# Reading a minibinder's interface with a bacterial isomerase

An arginine stands out on the helical face of bacterial (4S)-4-hydroxy-5-phosphonooxypentane-2,3-dione isomerase, sharing its helix with an aspartate and a valine. This mixed charged and nonpolar surface was the target for a 93-residue minibinder.

Target sequence: MIAKWIKVRIKPEQRQRFLDAIGVDALGSERDEPGCARFNVLQDVEDENIYYFYEVYADEDAVAAHRAAPHYAVWRAVSDTLDGPVERIECRSVFPADPAYWISG

Starting binder: MSEAEKKEAIKKKVLKMFDKQLVLLRKKLKDLEDDDDLSDDEKELINELKQLIGATEYVRNMIIADGNGALSGEQIESVGNSLGKYFIKIMAQ

The two are predicted to dock like this:
Amino acid sequence: MIAKWIKVRIKPEQRQRFLDAIGVDALGSERDEPGCARFNVLQDVEDENIYYFYEVYADEDAVAAHRAAPHYAVWRAVSDTLDGPVERIECRSVFPADPAYWISG
Amino acid sequence: MSEAEKKEAIKKKVLKMFDKQLVLLRKKLKDLEDDDDLSDDEKELINELKQLIGATEYVRNMIIADGNGALSGEQIESVGNSLGKYFIKIMAQ
């Protein structure tokens, strides 16, 4: 499993535009991408203008499918809501070790 | 006006706007793809057109399939306006 942590800072006045677009991306990822095991959107408790995406994919083909997805393009359409660069940390899942954990609802 | 009537009015407005935008986007894409001598900027515009068409079609299908489901009227209008803003930017190129 490939895990990704994405950190973004938003412009406070653009929060709802950001949330609405990432909500479409998250819903489409969980519903329409069999290779997407997780798509969680998290808000930092110390700074309400910082958000994290926790995303888990089966393999590199699943990551490529996500980037080609039309719901991903919806999120890309609101890049002007961001206040600074997108920070990305790529990880390999270590625990839970059982692949069936990630696939079962 | 009830909340359901307000949501239905928003859905109809956004879907009508998307239908008009898709006609124009598909035409601009076809005109560029029919050109034999594309610059690097024009190739990038083709990619951006394809992405916006895909996003607009996707959200359009979500709205049609949603009924009274997971999408609020505010979410529909906000995403519609964001795609509309991108549409204006692309068509100016």

All structures were predicted, and every outcome came from comparing modelled interfaces rather than from measurement.

The binder started with two helices against the target. On helix 2, A55 rested on target A73 and V74, while Y58 lay against target V24, P70 and H71. On helix 3, S78 and S82 hydrogen-bonded to target D20 and R17, respectively. Each mutant was compared with its parent, the best design up to that point, and its edits were dropped unless described as kept.

## V to M at position 59 and V to Y at position 79

V59 on helix 2 grazed target V74, and V79 on helix 3 rested against target D20. Computed binding went down. The mutant could not be placed reliably, perhaps because the larger side chains crowded the interface.

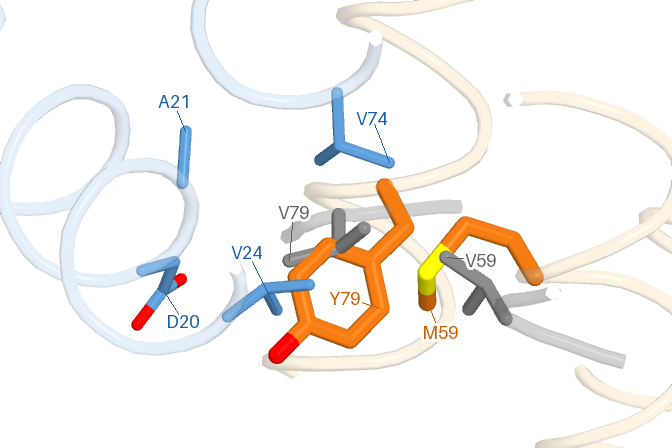
Binder edits V to Y at position 79 and V to M at position 59 near target D20, V24 and V74, with old side chains gray, new ones orange and target residues blue. Each close-up shows one of several predicted models, with close polar atoms joined by dashes; only those that persist from model to model count as bonds in the text.

## Q to M at position 75 and S to Q at position 82

On helix 3, Q75 leaned on target D20 and S82 hydrogen-bonded to target R17. This pair sent computed binding sharply down and left the binding arrangement uncertain. Glutamine may have been too long to replace serine, though neither edit was tested alone.

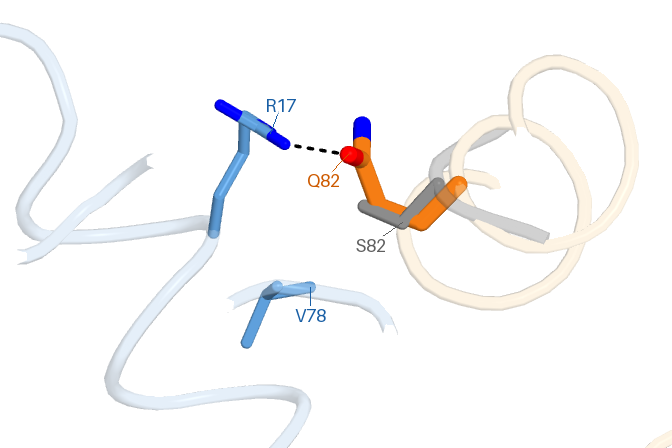
S to Q at binder position 82, beside target R17 and V78.

## G to D at position 69

G69 sat in a loop without lasting target contact. Computed binding went up, and the edit was kept. D69 made no steady contact either, so the interface contacts did not explain the gain.

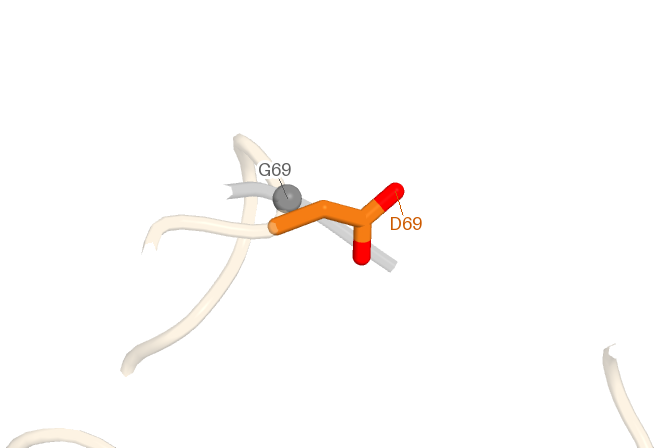
G to D at binder position 69, with no target residue close enough to draw.

## Y to H at position 58 and Q to K at position 75

Y58 lay against target V24, P70 and H71 and hydrogen-bonded to target D32, while Q75 touched target D20. Computed binding fell. K75 still met target D20, but H58 retained only target P70 and H71. The shorter ring's lost reach was a plausible cause, although lysine may have contributed.

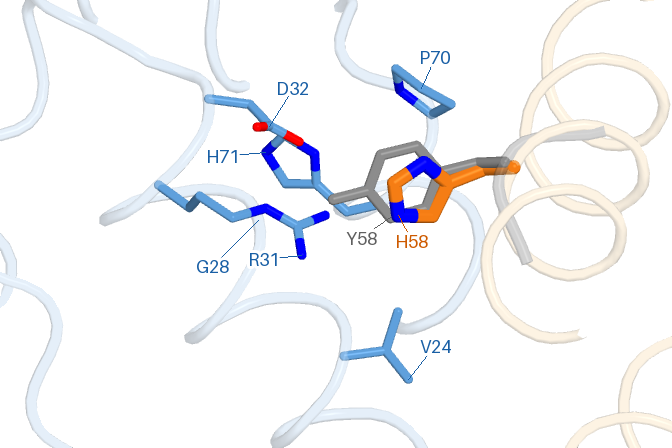
Y to H at binder position 58, among target V24, D32, P70 and H71.

## A to R at position 55 and Q to V at position 75

A55 nestled against target A73 and V74, and Q75 against target D20. A steep drop in computed binding followed, with no dependable model of the complex. Arginine probably overfilled a space suited to a methyl group, but its effect was not separated from valine's.

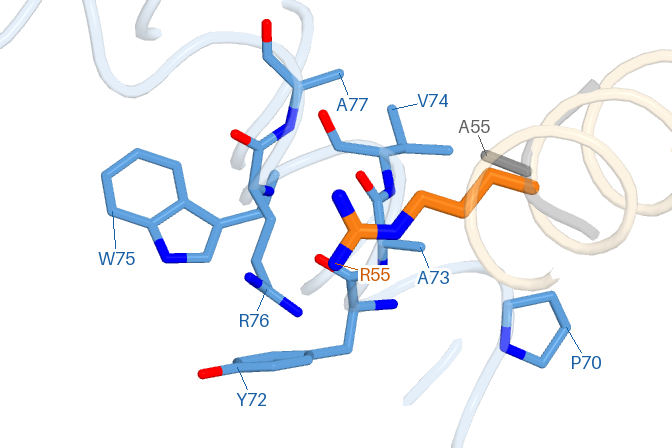
A to R at binder position 55, overlaid on the parent's pose near target A73, V74 and A77.

## V to L at position 79 and Y to A at position 86

On helix 3, V79 contacted target D20 and Y86 covered target A77. Computed binding rose greatly, and both edits were kept. L79 reached target V24 as well as D20, whereas A86 only brushed target A77. Elsewhere, binder V59 settled against target V74 and binder M62 against target V24. Leucine's extra reach, the removal of a bulky ring, or both may have let the helices sit more snugly.

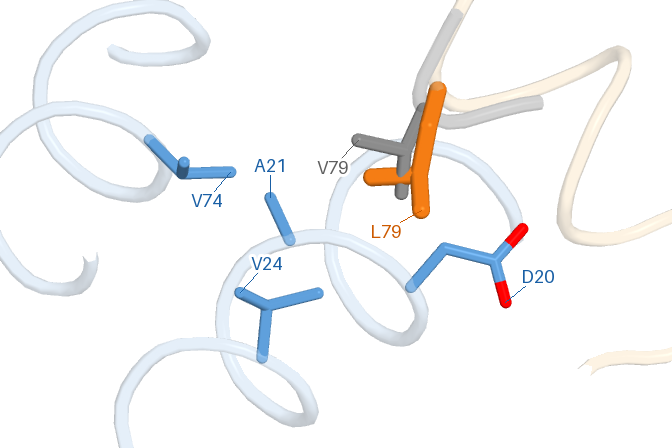
V to L at binder position 79, near target D20, A21, V24 and V74.

## G to D at position 54

G54 on helix 2 skimmed target P70. Computed binding stayed about level. D54 made fuller contact with that proline, but a carboxylate probably gained little from a nonpolar ring.

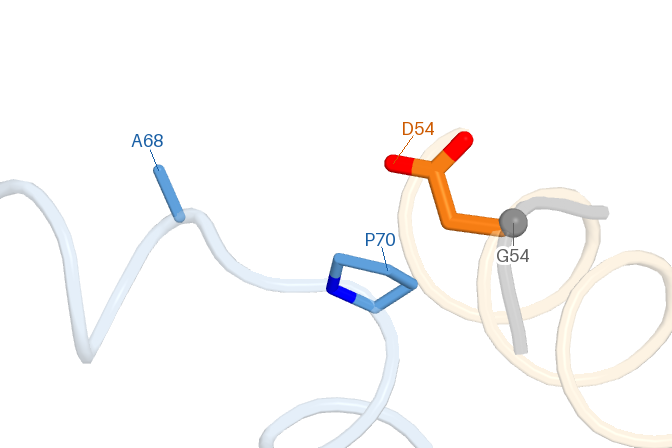
G to D at binder position 54, beside target A68 and P70.

## N to E at position 81

N81 on helix 3 had no consistent target partner. The edit raised computed binding and was kept. E81 lay against target R17, while binder K85 lost its salt bridge to target D80. A longer, negative side chain beside the arginine apparently outweighed that loss, although no new salt bridge appeared.

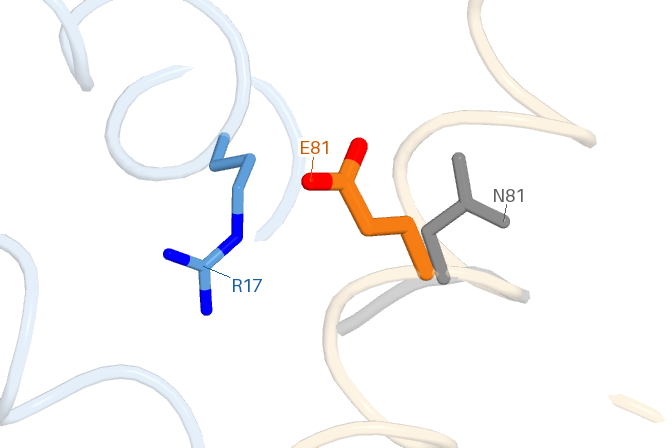
N to E at binder position 81, next to target R17.

## S to D at position 82

The hydroxyl-bearing S82 hydrogen-bonded to target R17. Computed binding plunged, even though D82 formed a salt bridge with that arginine and pressed against target V78. Fitting a larger, charged group beside a valine may have cost more than the ion pair returned.

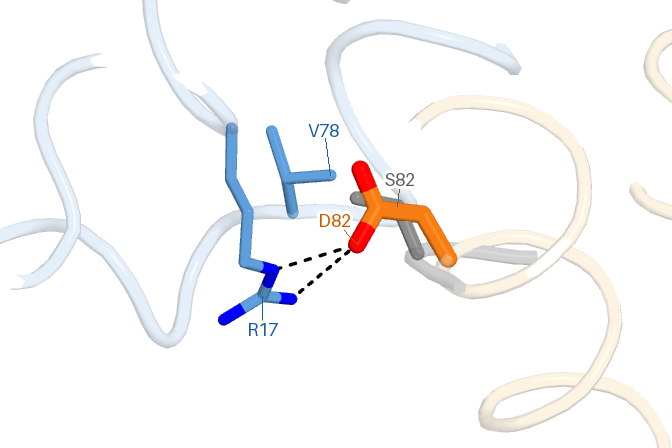
S to D at binder position 82, with target R17 and V78.

## S to A at position 82

The parent again offered S82, hydrogen-bonded to target R17. Computed binding went far down. A82 only grazed target R17, A77 and V78, and new contacts from binder K85 to target R17 and binder A86 to target A77 did not compensate. Since alanine is essentially serine without its hydroxyl, the position seemed to need the hydrogen bond as well as small size.

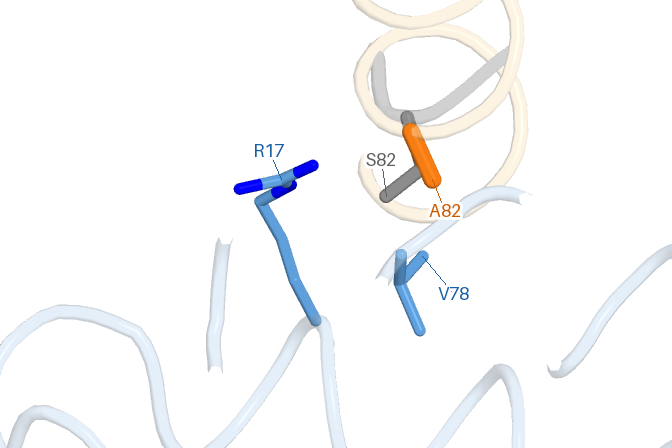
S to A at binder position 82, facing target R17 and V78.

## E to N at position 74

E74 on helix 3 made glancing contact with target D20. Computed binding hardly moved. N74 remained just as peripheral, probably too distant for the loss of charge to matter.

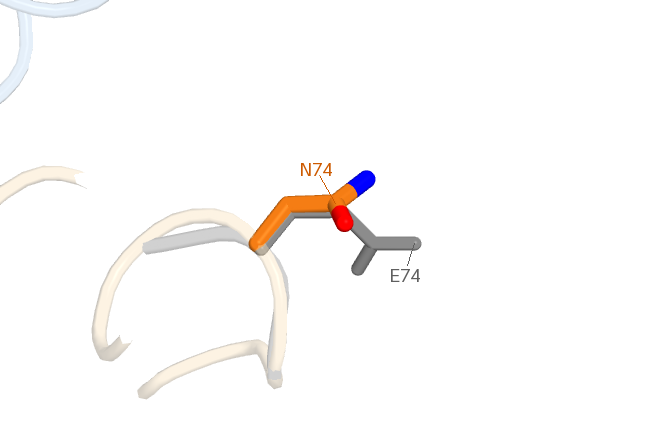
E to N at binder position 74, with no target residue within drawing range.

## G to I at position 54

G54 lightly touched target P70. There was little change in computed binding. I54 rested on target P70 and A73, binder Q51 gained contact with target R76, and binder K85 with target R17. However, binder Y58 lost its hydrogen bond to target D32, so gains and losses may have cancelled.

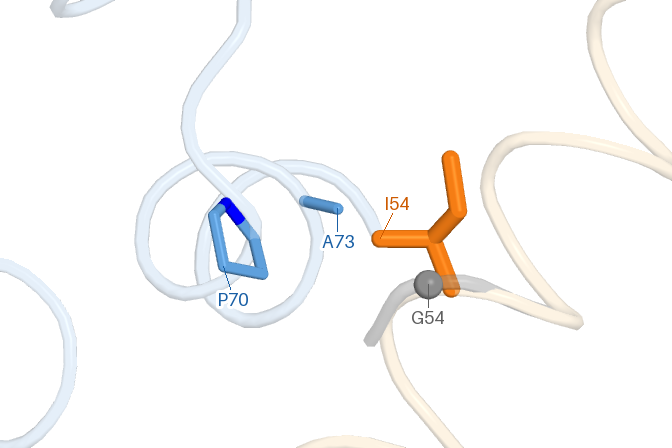
G to I at binder position 54, near target P70 and A73.

## K to E at position 50

K50 on helix 2 had no stable contact with the target. Reversing its charge left computed binding essentially unchanged. E50 found no partner either, consistent with a position outside the interface.

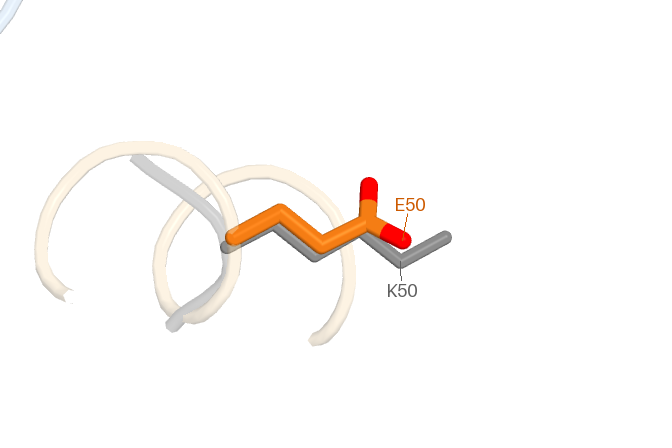
K to E at binder position 50, with no target residue near enough to show.

## A to S at position 55 and K to A at position 85

A55 sat on target A73 and V74, while K85 on helix 3 lay near the similarly positive target R17. Computed binding dropped heavily. S55 preserved alanine's contacts, and A85 had no steady ones. A hydroxyl may have suited the nonpolar patch poorly, or lysine may have helped despite its charge; the contacts did not settle which.

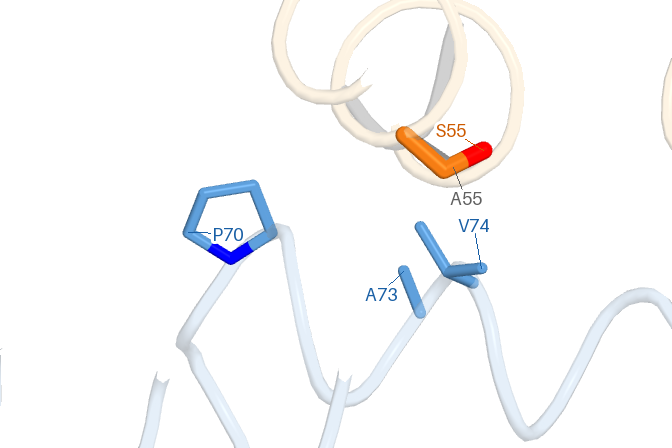
A to S at binder position 55, beside target P70, A73 and V74.

## Q to E at position 51

Q51 on helix 2 had hydrogen-bonded to target R76 at the start, but in this parent it only brushed target A73 and R76. Computed binding held roughly steady. E51 formed a salt bridge with the arginine, whose benefit was perhaps offset by the cost of displacing water from both charges.

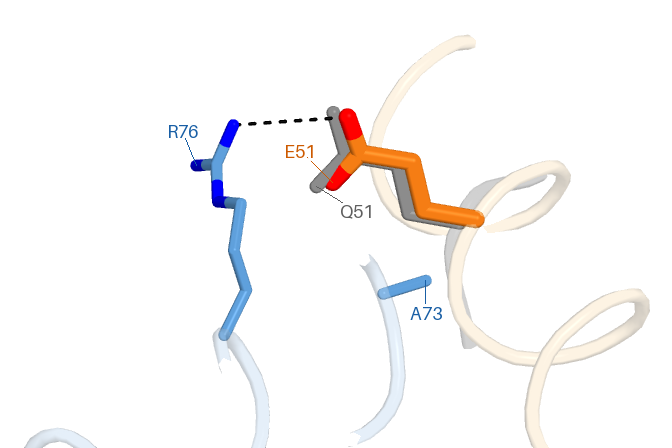
Q to E at binder position 51, with target A73 and R76.

## A to E at position 4

A4 lay on helix 1, with no persistent target contact. The mutant roughly matched its parent in computed binding. E4 also stayed out of the interface, which probably explained the tolerance.

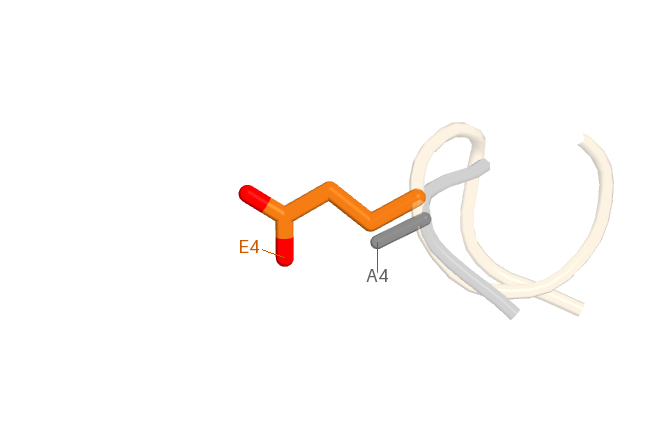
A to E at binder position 4, with no target residue close enough to appear.

## V to Y at position 59 and Q to H at position 75

V59 fitted against target V74, and Q75 against target D20. Computed binding fell steeply, and no trustworthy placement emerged. As with methionine earlier, extra bulk at position 59 may have crowded the interface, but both mutants carried a second edit.

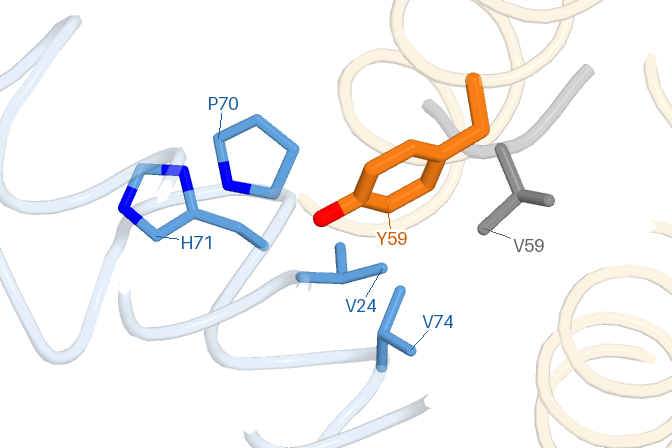
V to Y at binder position 59, among target V24, P70, H71 and V74.

## The resulting design and the target's preferences

The best design combined G to D at position 69, V to L at position 79, N to E at position 81 and Y to A at position 86. Its computed binding was far above the starting binder's, and its interface was predicted with confidence.

Final binder: MSEAEKKEAIKKKVLKMFDKQLVLLRKKLKDLEDDDDLSDDEKELINELKQLIGATEYVRNMIIADGNDALSGEQIESLGESLGKAFIKIMAQ

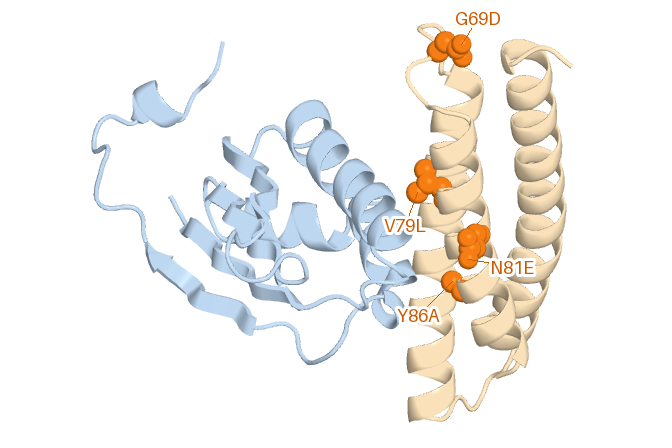
The whole final complex, with the target pale blue, the binder pale orange and side chains that differ from the start as orange spheres.

The predictions favored a closely fitted nonpolar center. It comprised a small A55 against target A73 and V74, a compact V59 against target V74, and M62 and L79 against target V24, with leucine tested only alongside the small A86. Y58 supplied an aromatic ring for target V24, P70 and H71, with the reach to hydrogen-bond to target D32.

Along the polar side, they favored a small hydroxyl at position 82 and glutamate at position 81, both meeting target R17. Q75 and S78 engaged target D20, although Q75 was never changed alone and S78 was never varied. Aspartate at loop position 69 helped for unclear reasons.

Extra contacts at positions 51 and 54 brought no clear predicted gain. The clearest thing to avoid was replacing S82, even in exchange for a salt bridge. On the weaker evidence of paired edits, the predictions also disfavored larger or polar side chains at position 55, added bulk at 59, histidine at 58 and tyrosine at 79.